Substitutions in a minibinder against ribosomal protein bS6

The starting design is a 66-residue, three-helix minibinder that lies across the β-sheet and neighboring loops of its target, small ribosomal subunit protein bS6 from Pseudomonadota. All structures and binding effects here are computed predictions, not laboratory measurements.

Target sequence: MRHYEIVFLVHPDQSEQVPAMIERYRSSIEGADGKIHRLEDWGRRQLAYQINKVHKAHYVLMNIECGQETLDEIENAFRFNDAVIRHLTIRRDEAVTEPSPLAKSKEEREERSERRPPASSESESQESADEDEAESDDAEG

Starting design: QSAFDRIREFFQRELRMLQEAGDVKNARLARQALRKHERYGRMLLRKYTPGETFIIVDETIARLNQ

The binder's first helix rests on target Arg86, Leu88 and Ile90, and joins the second in surrounding target Tyr49. The loop before the third helix reaches target Glu5 and Arg38. That helix then runs over target Val7, Trp42 and Tyr59 toward Ala48 and Gln46. Each variant is made from and compared with the template, the best design so far, which is initially the starting design.

Ala30→Ile changes a second-helix residue that sits against target Tyr49. The variant ranks far worse. Isoleucine still meets the tyrosine, but binder Ile55 loses contact with target Leu102. A bulky, branched side chain probably crowds a space that suits a methyl group.

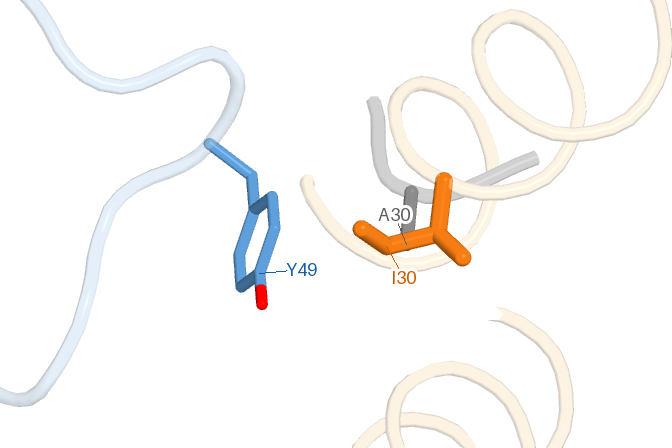
Ala30→Ile beside target Tyr49, with the old side chain gray, the new one orange and target residues blue. Throughout, dashed lines are the polar contacts of just the one model drawn; the text counts only contacts that most of the models share.

Thr49→Lys replaces a loop residue that hydrogen-bonds to target Glu5 and Arg38 and touches Val96. Computed binding goes down sharply. The variant cannot be placed reliably on the target, so its contacts are unknown, but a long, positive side chain may fit poorly beside target Arg38.

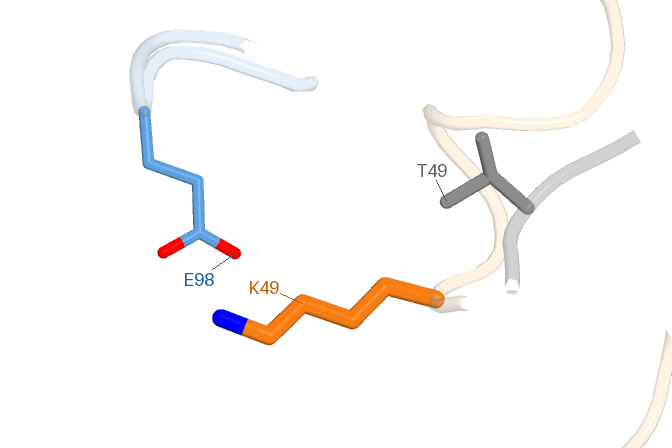
Thr49→Lys with target Glu98, the old binder overlaid on the new pose.

Binder Glu52 forms a salt bridge with target Arg38, hydrogen-bonds to Ser100 and touches Leu102. Glu52→Met brings a large predicted loss. Methionine lies against target Trp42, Leu61, Ser100 and Leu102, while binder Ile56 parts from that last residue. The added nonpolar contact apparently cannot make up for the carboxylate's polar interactions.

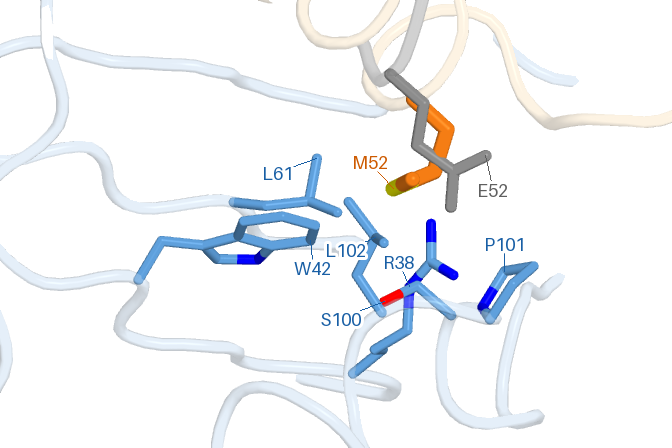
Glu52→Met among target Arg38, Trp42, Leu61, Ser100 and Leu102.

Ala3→Leu/Gln66→Met alters both ends of the binder, where the old residues only graze target Ile90 and Gln46, respectively. The pair underperforms in silico. Leucine remains peripheral and methionine settles against target Gln46, but the binder shifts and its Ile55 leaves target Leu102. Either substitution could be responsible.

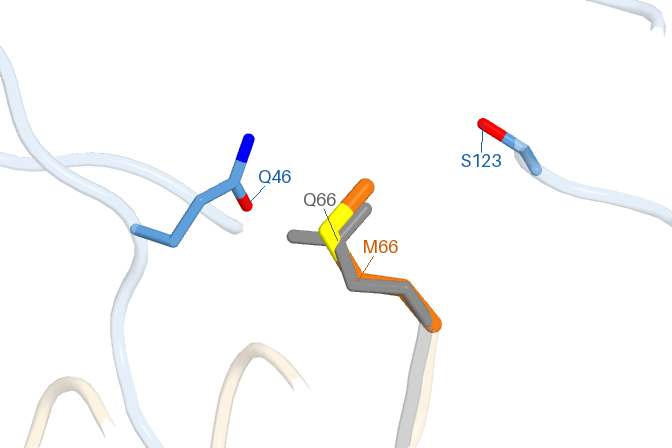
Gln66→Met with target Gln46 and Ser123, the old binder overlaid on the new pose.

Thr49→Ile returns to the loop residue bonded to target Glu5 and Arg38, keeping its branched shape without the hydroxyl. This variant ranks far worse. No dependable binding pose emerges, and a plausible explanation is that a wholly nonpolar side chain is ill suited to these charged neighbors.

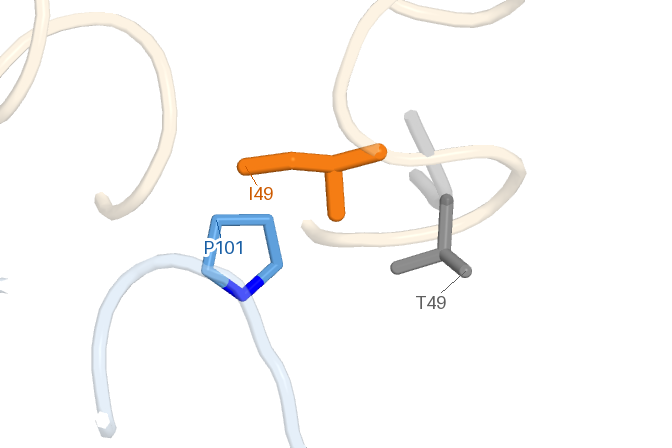
Thr49→Ile with target Pro101, the old binder overlaid on the new pose.

Ile55→Ala shortens a third-helix side chain that touches target Val7, Trp42, Tyr59 and Leu102. Computed binding goes up, and the variant becomes the template. Alanine keeps only target Trp42 and Tyr59, and the binder repositions. The smaller residue may let the helix seat more comfortably, so a side chain with many neighbors is not necessarily a good fit.

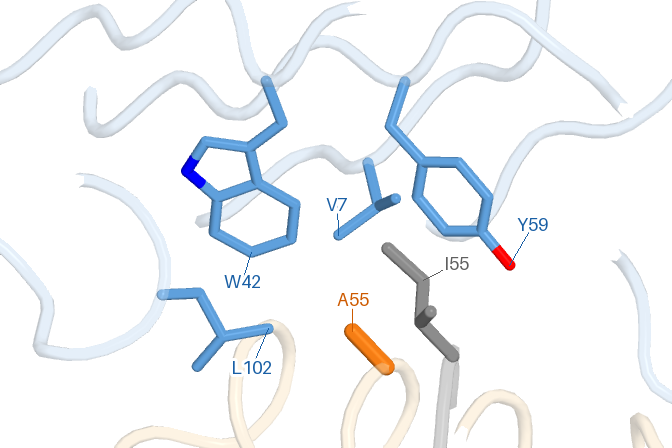
Ile55→Ala among target Val7, Trp42, Tyr59 and Leu102.

In this template, binder Asp58 touches target Leu47 and Ala48 and hydrogen-bonds to Tyr59 and the Ala48 backbone. Asp58→Met gives a predicted gain and is carried forward with Ala55. In a shifted pose, methionine contacts target Leu47, Ala48, Tyr49 and Tyr59, and its backbone bonds to that of Ala48. Binder Glu59 now leans on target Arg45, while binder Ala62 leaves target Gln46. This largely nonpolar patch probably prefers a flexible hydrophobic chain to a charge that must shed water.

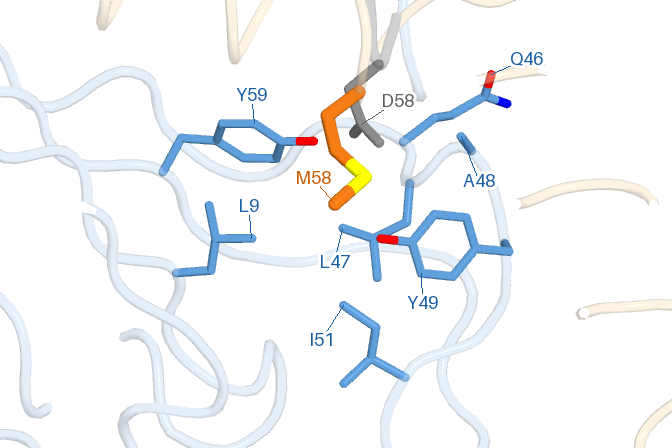
Asp58→Met with target Leu47, Ala48, Tyr49 and Tyr59.

Leu29→Tyr/Lys36→Phe changes two second-helix residues, the leucine touching target Tyr49 and the lysine making no consistent target contact. The pair outperforms the template in silico, and both are kept. Tyrosine stays on target Tyr49, and phenylalanine finds no steady partner. As the pose adjusts, binder Phe54 reaches target Leu9, and binder Ala62 and Gln66 engage target Gln46. Binder Met58 gives up its backbone bond and its contact with target Tyr59. The repositioning may account for the result, but neither substitution can be credited alone.

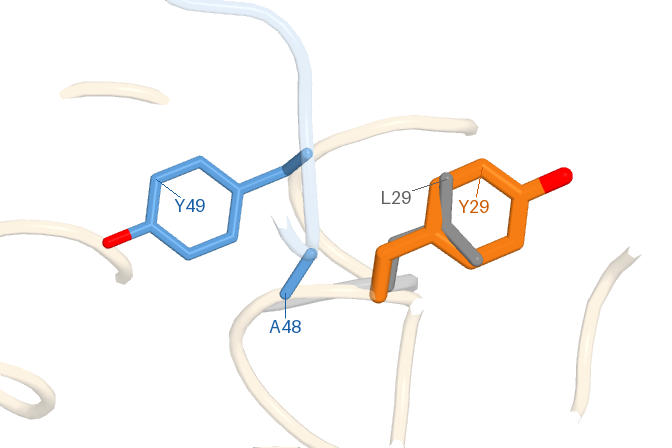
Leu29→Tyr beside target Ala48 and Tyr49.

Glu14→Asp/Tyr29→Leu shortens the acid linking target Tyr49 and Arg86, and restores leucine where the binder's tyrosine touches target Tyr49. The variant ranks about the same, so the template stays. Aspartate preserves the hydrogen bond and salt bridge, and leucine still covers the target's ring, suggesting that binder position 29 need not be aromatic.

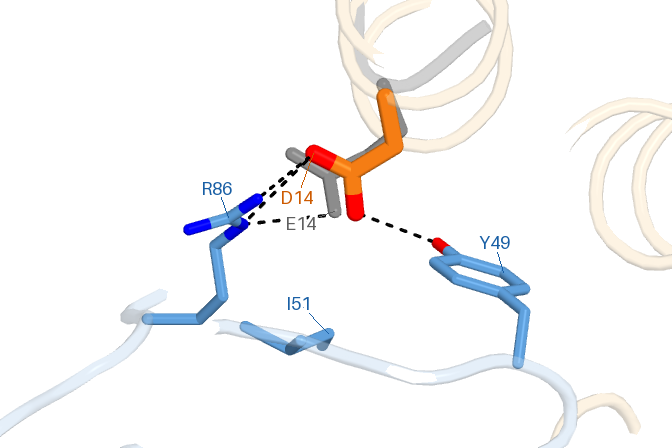
Glu14→Asp with target Tyr49, Ile51 and Arg86.

Pro50→Trp/Met58→Phe replaces the proline against target Ile90 and Arg92 and the methionine against target Leu47, Ala48 and Tyr49. The predicted loss is large. Phenylalanine keeps methionine's partners, while tryptophan hydrogen-bonds to target Glu5 and spreads over Val7, Leu88, Thr89 and Ile90. However, binder Ile7 loses target Ile90, and binder Phe54 loses target Leu9 and Leu88. The big indole may displace its neighbors from the sheet, although the phenylalanine could also contribute.

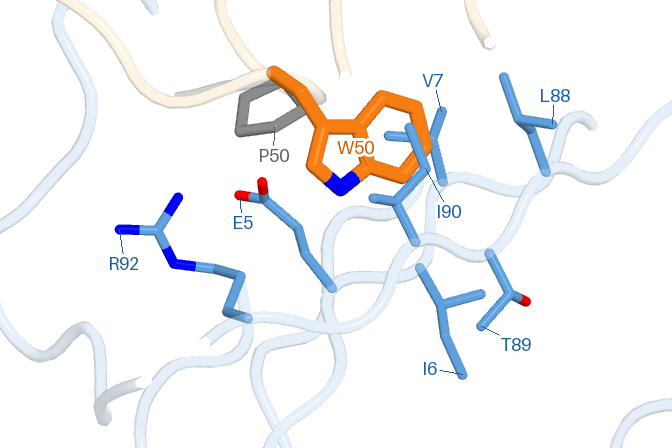
Pro50→Trp with target Glu5, Val7, Leu88, Ile90 and Arg92.

Arg63→Thr affects a third-helix residue that only brushes target Gln46. Computed binding is essentially unchanged, and the template keeps arginine. Threonine's contact is just as marginal, which probably explains why size and charge matter little here.

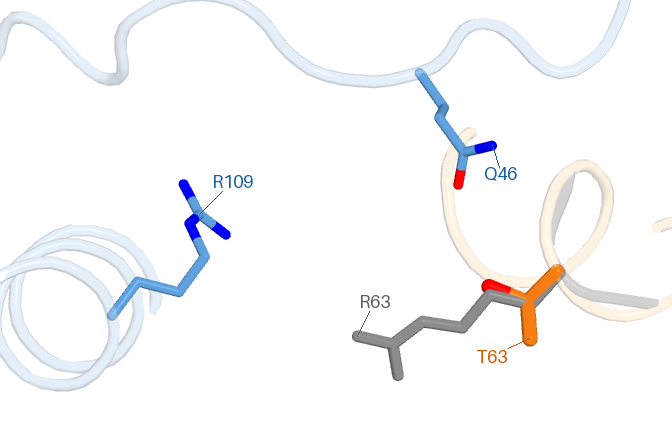
Arg63→Thr with target Gln46 and Arg109.

Thr49→Ser/Phe54→Met alters the loop residue at target Glu5, Arg38 and Val96, along with the ring covering target Val7, Leu9 and Leu88. The pair ranks level with the template and is not adopted. Serine retains the hydrogen bonds but loses target Val96, and methionine loses only target Leu9. Each seems to preserve enough of the original chemistry, a hydroxyl in one case and hydrophobic bulk in the other.

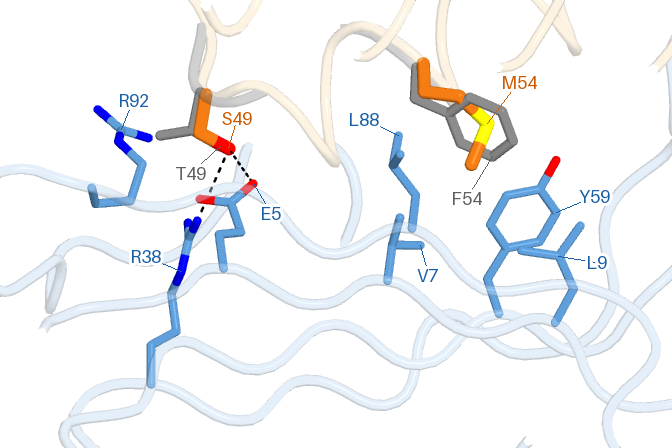
Thr49→Ser/Phe54→Met with target Glu5, Val7, Leu9, Arg38 and Leu88, the old binder overlaid on the new pose.

Met17→Glu places an acid where the first helix makes glancing contact with target Arg86. There is no clear predicted gain or loss, and methionine stays. Glutamate also only skims the arginine and forms no salt bridge, so a nearby opposite charge does not appear to be enough.

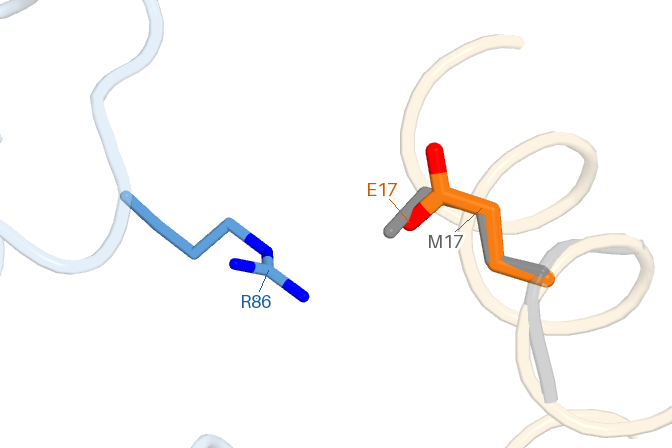
Met17→Glu near target Arg86.

Binder Arg6 bonds to the backbone of target Thr89 and touches Ile90, while binder Thr49 bonds to target Glu5 and Arg38. With Arg6→Asn/Thr49→Asn, computed binding holds steady and the template is retained. Those bonds disappear, but binder Asn6 still touches target Ile90, and binder Asn49 bonds to target Arg92 while resting on Val96. Compared with lysine and isoleucine, a compact polar residue seems to suit this loop position even when its partners change.

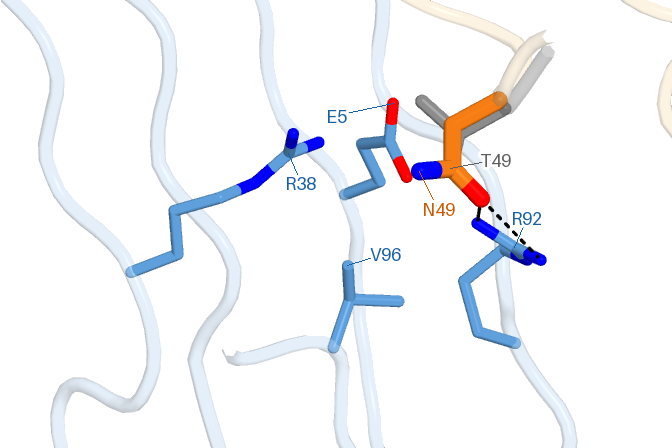
Thr49→Asn with target Glu5, Arg38, Arg92 and Val96.

Leu18→Met exchanges a first-helix residue lying against target Tyr49. The variant performs much like the template in silico and is set aside. Methionine covers the same ring, probably as a comparable hydrophobic surface, though binder Met58 loses contact with target Ala48.

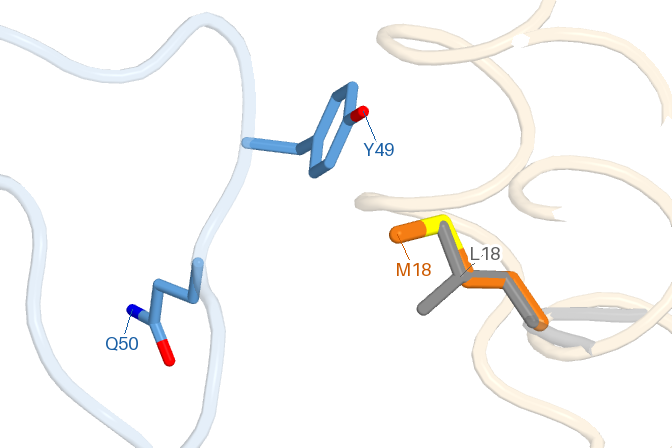
Leu18→Met with target Tyr49 and Gln50, the old binder overlaid on the new pose.

Arg39→Lys changes a second-helix residue with no lasting target contact. The ranking hardly moves, and arginine remains. Although the pose shifts, lysine also lacks a stable partner, consistent with a conservative exchange outside the interface.

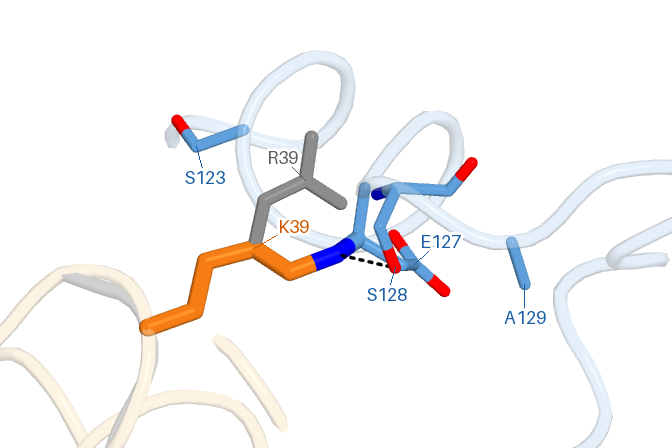
Arg39→Lys with target Ser123, Glu127, Ser128 and Ala129, the old binder overlaid on the new pose.

Tyr29→Arg/Ile56→Leu replaces the ring against target Tyr49 and a residue at the fringe of target Leu102. Computed binding is about the same, so neither is carried forward. Arginine lies along target Ala48 and Tyr49, leucine meets target Leu102 more fully, and binder Asn26 adds a hydrogen bond to target Gln50. The contacts do not explain why these additions bring no benefit.

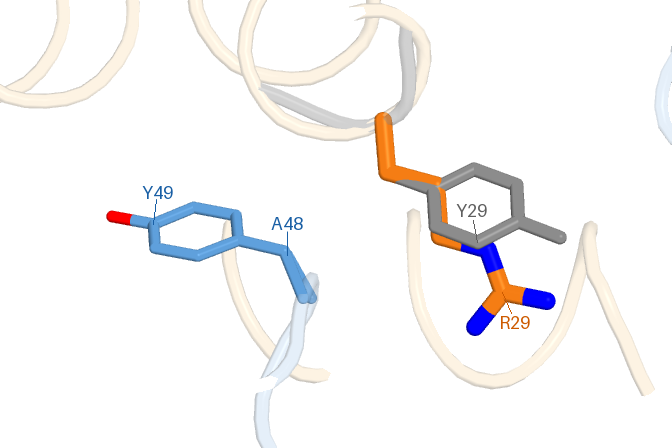
Tyr29→Arg with target Ala48 and Tyr49, the old binder overlaid on the new pose.

Glu14→Asp, now on its own, shortens the acid that bonds to target Tyr49 and pairs with Arg86. It ranks on a par with the template, which stays. Aspartate keeps both interactions, so the carboxylate probably matters more than its reach. The similar result with Tyr29→Leu included suggests that binder Tyr29 contributes little over leucine, although Lys36→Phe is never tested alone.

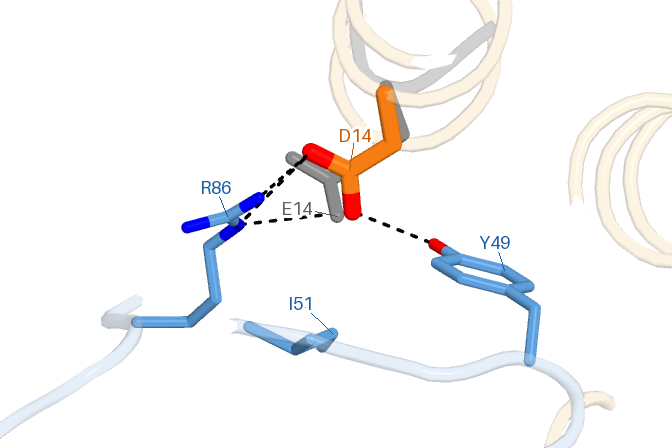
Glu14→Asp beside target Tyr49, Ile51 and Arg86.

The best design overall carries Leu29→Tyr/Lys36→Phe/Ile55→Ala/Asp58→Met. It ranks far better than the starting design, and its interface is predicted with confidence.

Final design: QSAFDRIREFFQRELRMLQEAGDVKNARYARQALRFHERYGRMLLRKYTPGETFAIVMETIARLNQ

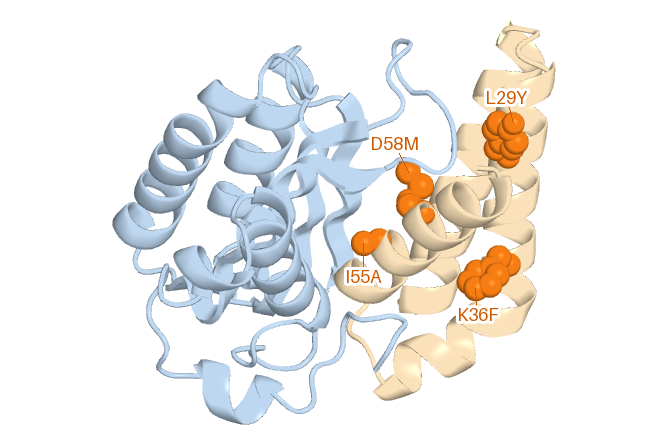
The final complex, with the target pale blue, the binder pale orange and side chains that differ from the start as orange spheres.

Against bS6, the predictions favor a third helix with a small residue at binder position 55, facing target Trp42 and Tyr59, and a flexible hydrophobic one at binder position 58, along target Leu47, Ala48 and Tyr49. They favor keeping binder Glu52 paired with target Arg38, and accept phenylalanine or methionine at binder position 54 over the sheet. Binder position 49 does best with a compact polar side chain: threonine, or serine or asparagine in the combinations tried. Around target Tyr49, the favored binder has an acid at 14 that also reaches target Arg86, leucine or methionine at 18, and alanine at 30, with more freedom at 29.

The predictions disfavor lysine or isoleucine at binder position 49, isoleucine at 30, methionine at 52, large aromatics at 50 and 58 together and, less strongly, leucine at 3 combined with methionine at 66. The substitutions tried at peripheral binder positions 17, 39 and 63 make little difference. Overall, computed binding responds more to matching each site's size and polarity than to adding contacts.